# Designing a nanobody against a Stenotrophomonas RelE/ParE toxin

The target is a RelE/ParE family toxin from a Stenotrophomonas type II toxin-antitoxin system.

Target sequence: MKNTDDSSKRKTKTKTAGNKKTQERTKPSPRTVVIDKKVHKDLEKLPEWARDVFLGDLELISIGERPFSDEEPLFSAGDGVMELKVQGRPAYRCMYHLNSPGKVMVLHATAKTTQGQDKKLVATTKARLKSLK

Starting nanobody, numbered sequentially along the chain: QVQLQESGGGLVQAGSSLRLACAATGSIFRIRSMGWYRQAPGKQRGMVAIILGRGQAIYADSVKGRFTISRDNAKNTVYLQMNSLKPEDTATYYCHAFIEFDTPDEILLVNYWGQGTQVTVSS

Backbone model:
Amino acid sequence: MKNTDDSSKRKTKTKTAGNKKTQERTKPSPRTVVIDKKVHKDLEKLPEWARDVFLGDLELISIGERPFSDEEPLFSAGDGVMELKVQGRPAYRCMYHLNSPGKVMVLHATAKTTQGQDKKLVATTKARLKSLK
Amino acid sequence: QVQLQESGGGLVQAGSSLRLACAATGSIFRIRSMGWYRQAPGKQRGMVAIILGRGQAIYADSVKGRFTISRDNAKNTVYLQMNSLKPEDTATYYCHAFIEFDTPDEILLVNYWGQGTQVTVSS
Repeated sequence: MKNTDDSSKRKTKTKTAGNKKTQERTKPSPRTVVIDKKVHKDLEKLPEWARDVFLGDLELISIGERPFSDEEPLFSAGDGVMELKVQGRPAYRCMYHLNSPGKVMVLHATAKTTQGQDKKLVATTKARLKSLK
Repeated sequence: QVQLQESGGGLVQAGSSLRLACAATGSIFRIRSMGWYRQAPGKQRGMVAIILGRGQAIYADSVKGRFTISRDNAKNTVYLQMNSLKPEDTATYYCHAFIEFDTPDEILLVNYWGQGTQVTVSS
């Protein structure tokens, strides 16, 4: 008899009613995507399809959703720097930063080539991050 | 300012079709994308479809092959044709525009939202 009594002890989120109402009232907290002129030039060097993918990713990020592309932190470029990854030959990268309240700061975009290119990618991103302000 | 006005929602049976429309009006510099997002009660808002200014469309996996987004640039209007509707498509559908503003130092992309239109699909 008791053997299926785990169901009676099952914690089914007893606070669901309040949470549902709270979630229904939560508005999106959209961020403005900011692309300075140097970053704009970086994006213009990409093929149109890759630029369009990154712009779609940034749209999703700006409203608090996951991008379509894979992403990882890029700690070597600084706190809060993220790297969007588009595969291909060549592969493409777009770096952005969320630590500025209300904004998505786009820092750099480039084709990814050899290991030397990775060091240049990080150095450029880091310099762009420091020049904010 | 920019205003987005949705229309076309309603209550339909599973397997039916609906067509949503959204017109953007106001001080519009350049639209980078328009799209549709949806939110069911108790869930987070999720992307349904985005159409870029050059006509490329991006869809959530759950609607590919059933929904088609299109845009009339002359009217700044986006449409969502929703075919083979399922109860799982029940949600409030929000029109979205991602609008570009060019300043001397930077380009800004800003999000604008409509008020939402209800789509209810009964089994």

All structures and effects on binding here are computational predictions, not measurements.

## R32V

Which direction does predicted binding move with R32V? Upward.

In the binder's CDR1, R32 only grazes L55 on a target helix, whereas valine rests against it. A compact hydrophobic side chain probably suits this leucine better than a long, charged one. Binder L109 also gains contact with target I35, although binder R54 loses its salt bridge to target D52. This design becomes the parent sequence, on which the next mutations are made.

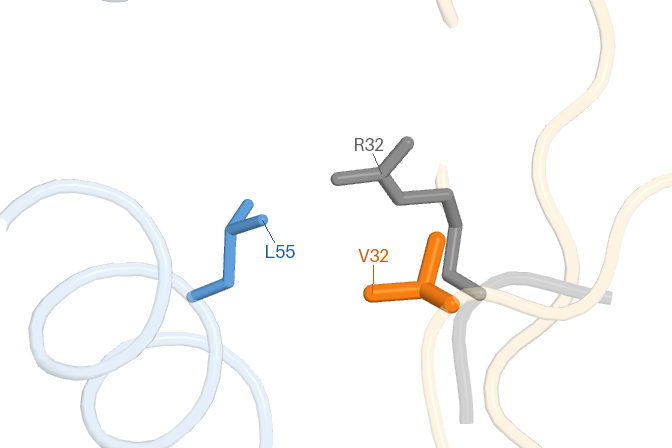
R32V beside target L55, with the old side chain in gray, the new one in orange and target residues in blue. Dashes in these pictures mark polar contacts in a single prediction; some don't hold up in repeat predictions, and the text doesn't count them.

## L52E, R54D and I107T

Would the design with L52E, R54D and I107T be expected to bind better or worse than the parent sequence? Far worse, so it is set aside.

No reliable binding arrangement emerges, leaving only the old contacts to reason from. In CDR2, L52 lies against target D52 and R54 forms a salt bridge with target E48, so acids at both positions plausibly cause repulsion. In CDR3, threonine offers less hydrophobic surface than I107, which touches target H40 and pairs its backbone with target I35. Any of these mutations could contribute.

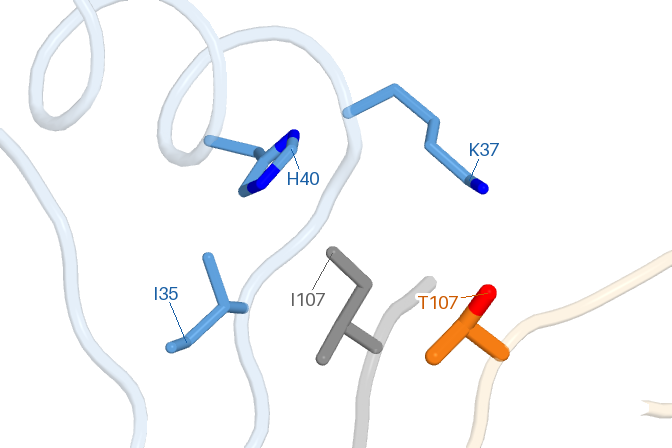
I107T laid onto the parent's pose, with target I35, K37 and H40.

## S33G and L108S

Is the design with S33G and L108S predicted to be better, worse or the same? Worse, and the parent sequence stays.

Glycine removes the CDR1 hydroxyl that hydrogen-bonds to target E59, and binder Y37 loses its bond to that glutamate too. In CDR3, L108 covers T32 and V34 on the target's strand, which serine only brushes. Both the polar and the hydrophobic loss may matter.

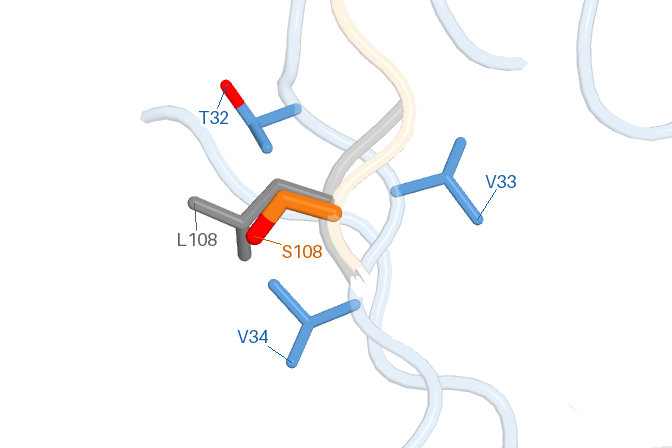
L108S with target T32, V33 and V34.

## D102E, D105W and N111Y

Do the CDR3 mutations D102E, D105W and N111Y hurt or help modelled binding? They hurt badly and are dropped.

E102 keeps the salt bridge to target K37, and W105 even forms a backbone hydrogen bond with that lysine. But Y111 gives up asparagine's hydrogen bonds to target S62 and the backbone of target R31, while reaching over to target E59. In the binder's framework, Y37 loses its bond to E59, and both Y37 and M47 leave target L60. The bulky tyrosine is a plausible cause, though it is not tested alone.

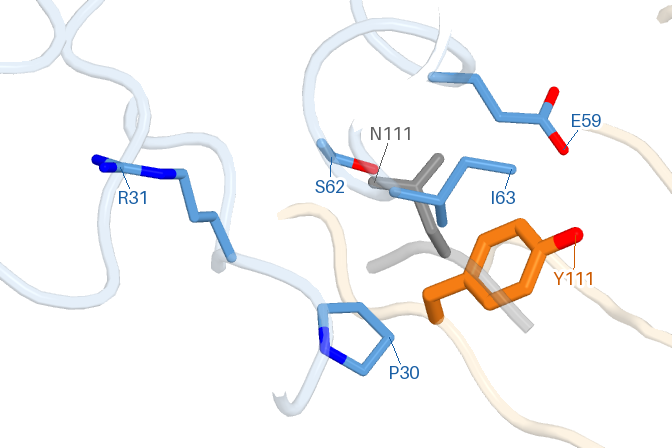
N111Y among target P30, R31, E59, S62 and I63.

## I50V, D102Y and E106H

In what direction, if any, would I50V, D102Y and E106H move predicted binding? Sharply downward, so none is kept.

Shortening I50 in CDR2 loses contact with target F68 and most of that with target E59. Y102 cannot replace aspartate's salt bridge to target K37 and finds no lasting partner, while H106 touches target V34 and D36 as glutamate does. Binder P104 gains a backbone hydrogen bond to K37, but the framework again loses its hold on target E59 and L60.

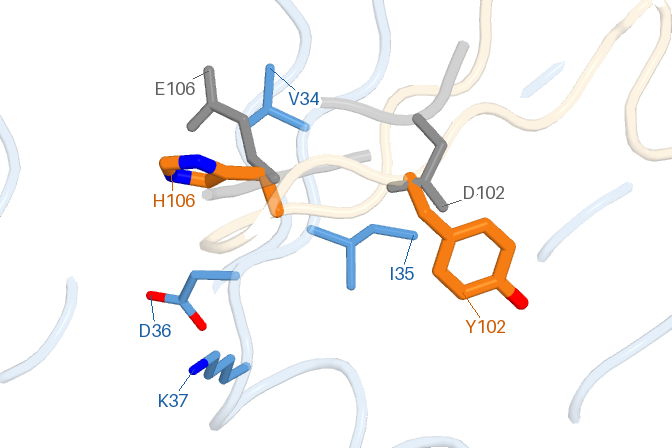
E106H and D102Y near target V34, I35, D36 and K37.

## F98R

Is F98R expected to leave the target bound more firmly than the parent sequence does? No, less firmly, and it is not retained.

F98, in CDR3, lies against target V33, L58 and E59. Arginine stays by E59 and hydrogen-bonds to target S62 and the backbones of R31 and E59. However, the binder shifts, losing Y37's bond to target E59 and the framework contacts with target L60. The new hydrogen bonds seem to come at the expense of the surrounding fit.

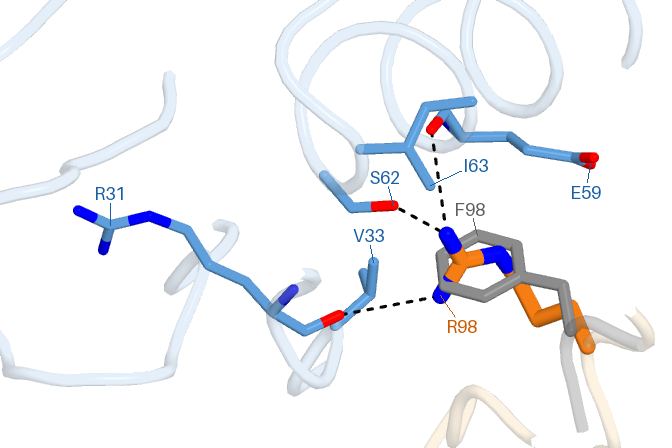
F98R, with the old binder laid onto the new pose, near target R31, V33, E59, S62 and I63.

## I58A, F98N and P104I

Which way does computed binding go with I58A, F98N and P104I? A long way down, leaving the parent sequence unchanged.

In CDR2, alanine still touches target F68, as I58 does, and CDR3 position 104 only skims target K37 with either side chain. N98 keeps target E59 but leaves V33 and L58, and the framework contacts with E59 and L60 disappear. A polar amide may suit this partly hydrophobic spot poorly, but its effect cannot be separated from the others.

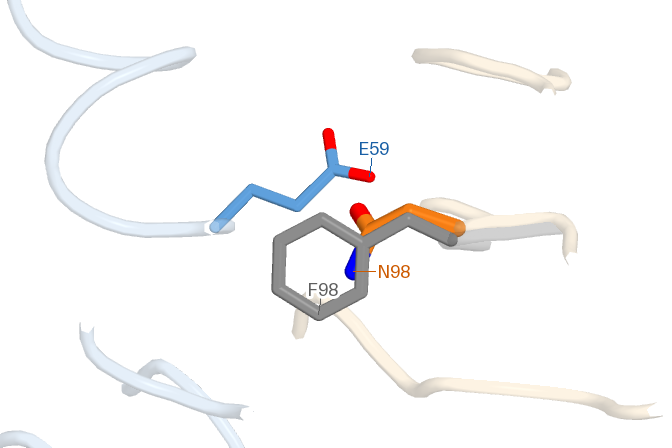
F98N beside target E59, with the old binder laid onto the new pose.

## D105Y, E106S and L108G

Would D105Y, E106S and L108G make a better or worse predicted binder? A worse one, which is discarded.

Position 105 remains at the fringe of target D36 and K37. S106 keeps contact with D36 but loses target V34, and G108 has no side chain to cover target T32 and V34. As with L108S, stripping side-chain cover from the target's strand is a likely cost.

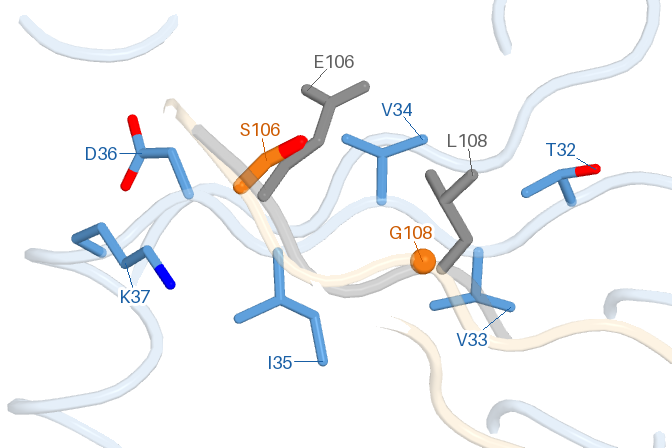
E106S and L108G along target T32 through K37.

## N111M

Is modelled binding better, worse or the same with N111M? Far worse, so asparagine stays.

Like tyrosine, methionine touches target P30, E59 and I63 but loses the hydrogen bonds to S62 and the R31 backbone. Binder Y37 loses its bond to target E59, H96 loses packing there, and M47 leaves target L60. This time the mutation stands alone, suggesting that the position needs a small polar group and that larger side chains disturb their neighbors.

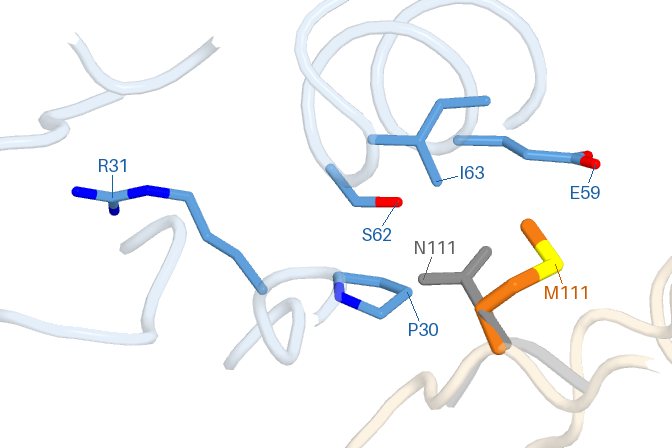
N111M among target P30, R31, E59, S62 and I63.

## V32F and F98V

Do V32F and F98V help or hurt predicted binding? They hurt, and neither is carried forward.

F32 keeps target L55 and extends to E59, while V98 touches E59 but no longer target V33 or L58. Binder R54 gains contact with target D52, yet the framework lets go of target E59 and L60. Moving bulk from position 98 to position 32 may unsettle how the binder sits on the helix.

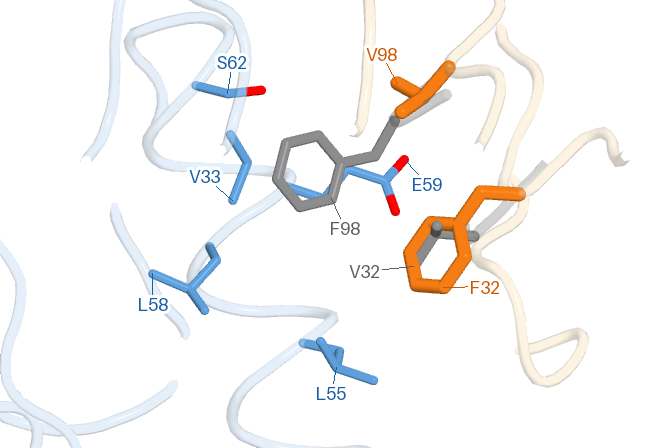
F98V and V32F with target V33, L55, L58, E59 and S62.

## L52M and D105G

Where, if anywhere, do L52M and D105G move computed binding? Upward, making this design the new parent sequence.

M52 lies against target D52, just as leucine does. G105 turns a glancing contact into a backbone hydrogen bond with target K37, and binder I107 now touches that lysine too. Meanwhile binder E106 leaves target D36, and N111 leaves target P30. Glycine's flexibility may help CDR3 settle, but methionine could also contribute, and W105 makes the same bond in a design that fares badly.

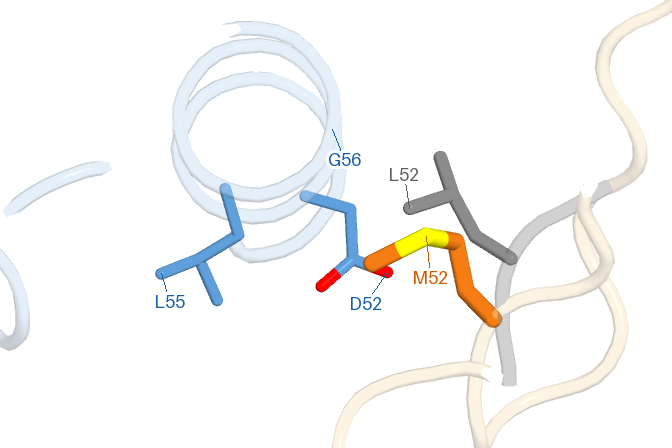
L52M near target D52, L55 and G56.

## F98Q and L109M

With F98Q and L109M, is the target predicted to be held more firmly? No, less firmly, so both are dropped.

Q98 hydrogen-bonds to target S62 and keeps E59, but gives up V33 and L58. M109 preserves the backbone bond to target V33 and the contact with I35, while its side chain trades V33 for target L55. Binder V32 loses L55, perhaps displaced by methionine. As with arginine at 98, a new bond to S62 is not enough.

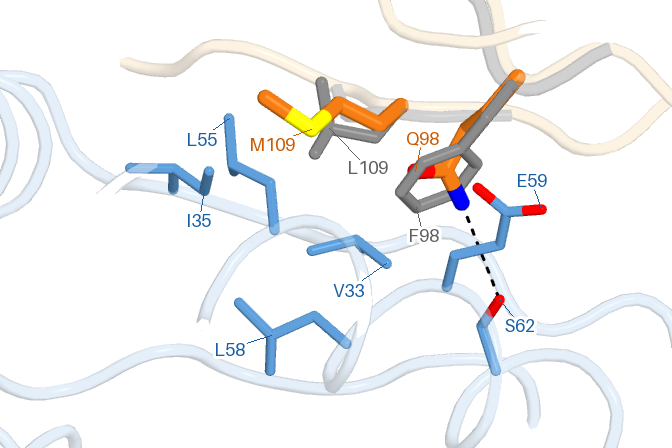
L109M and F98Q with target V33, I35, L55, L58, E59 and S62.

## M52F, F98Y and G105P

Which direction does modelled binding take with M52F, F98Y and G105P? Steeply downward, and the parent sequence stands.

F52 still touches target D52, and Y98 retains only target E59. P105 loses the backbone bond to target K37, the binder shifts, and its D102 and T103 lose their salt bridge and hydrogen bond to that lysine. Rigid proline, which lacks a backbone NH, could disrupt this stretch of CDR3, though the new aromatic side chains may share the blame.

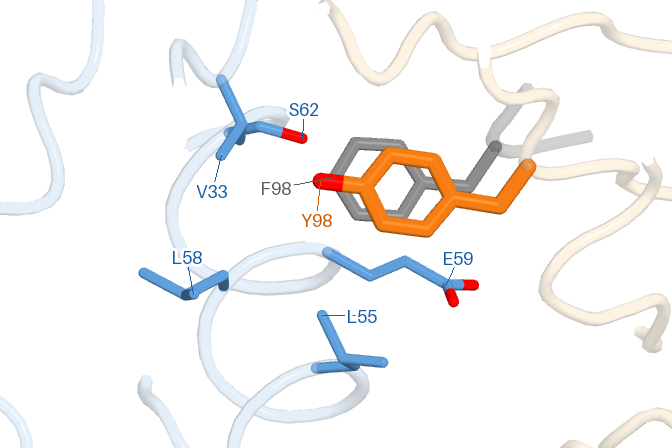
F98Y with target V33, L55, L58, E59 and S62.

## Q56L, F98L and V110K

Would the design with Q56L, F98L and V110K be expected to bind better or worse? Better, and it becomes the parent sequence.

In CDR2, Q56 only brushes target W49 and D52, whereas leucine settles against D52 and V53, adding hydrophobic contact along the helix. K110 reaches target T32, which valine hardly meets, and binder I50 gains target L60. L98 keeps target E59 but loses V33 and L58, so that loss alone cannot explain the earlier setbacks at 98. Leucine may fit well, or the accompanying mutations may compensate.

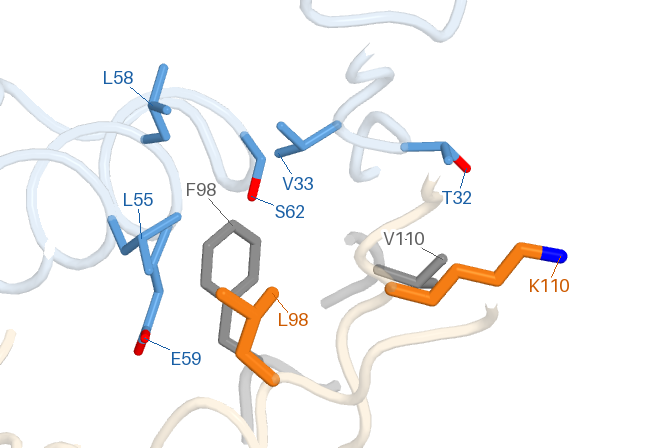
F98L and V110K with target T32, V33, L55, L58, E59 and S62.

## Y59S

Is predicted binding better, worse or the same with Y59S? About the same, and the parent sequence is kept.

Binder Y59, in CDR2, only grazes target F68, and serine makes no consistent target contact. The ring apparently contributes little.

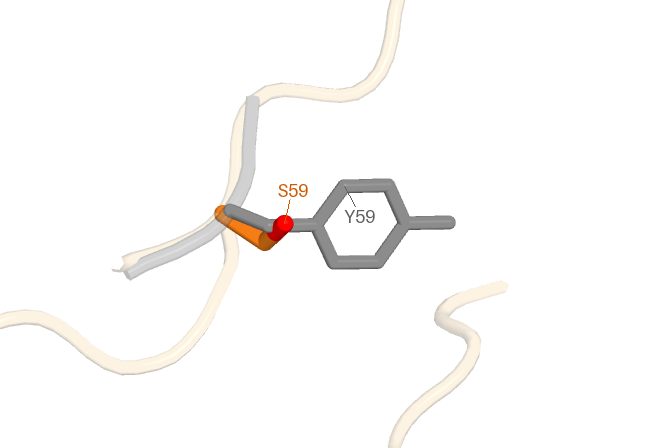
Y59S, with no target residue close enough to be drawn.

## The resulting design and what the target wants

The best design carries R32V, L52M, Q56L, F98L, D105G and V110K. It is predicted to bind far better than the starting nanobody, with a confidently modelled interface.

Final sequence: QVQLQESGGGLVQAGSSLRLACAATGSIFRIVSMGWYRQAPGKQRGMVAIIMGRGLAIYADSVKGRFTISRDNAKNTVYLQMNSLKPEDTATYYCHALIEFDTPGEILLKNYWGQGTQVTVSS

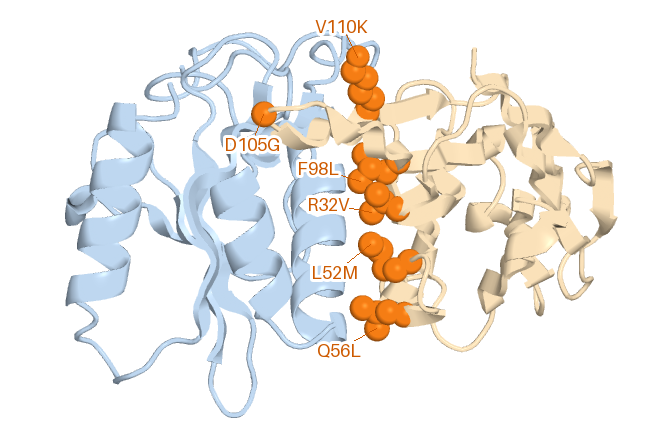
The whole final complex, with the target in pale blue, the binder in pale orange and side chains that differ from the start as orange spheres.

The predictions favor a polar center surrounded by hydrophobic contacts. Binder S33, Y37 and H96 hydrogen-bond to target E59, and every design that loses Y37's bond fares worse. A small amide at binder 111 suits target S62 and the R31 backbone. Around these, binder V32, M47, I50, M52, L56, I58 and W113 cover target V53, L55, L60, I63 and F68. Valine at 32 is the one gain isolated by a single mutation.

They also favor CDR3 running along the target's strand, with I107 and L109 pairing their backbones with target I35 and V33, and L108 covering target T32 and V34. Target K37 is best met by an acid at binder 102 and backbone bonds from T103 and G105. Binder R54 complements target E48 and D52, and position 98 appears in the better designs only as phenylalanine or leucine.

The clearest things to avoid are arginine at binder 98 and methionine at 111. With less certainty, since they are tested in combination, the predictions also disfavor other polar residues at 98, tyrosine at 111, acids at 52 and 54, tiny side chains at 108 and proline at 105.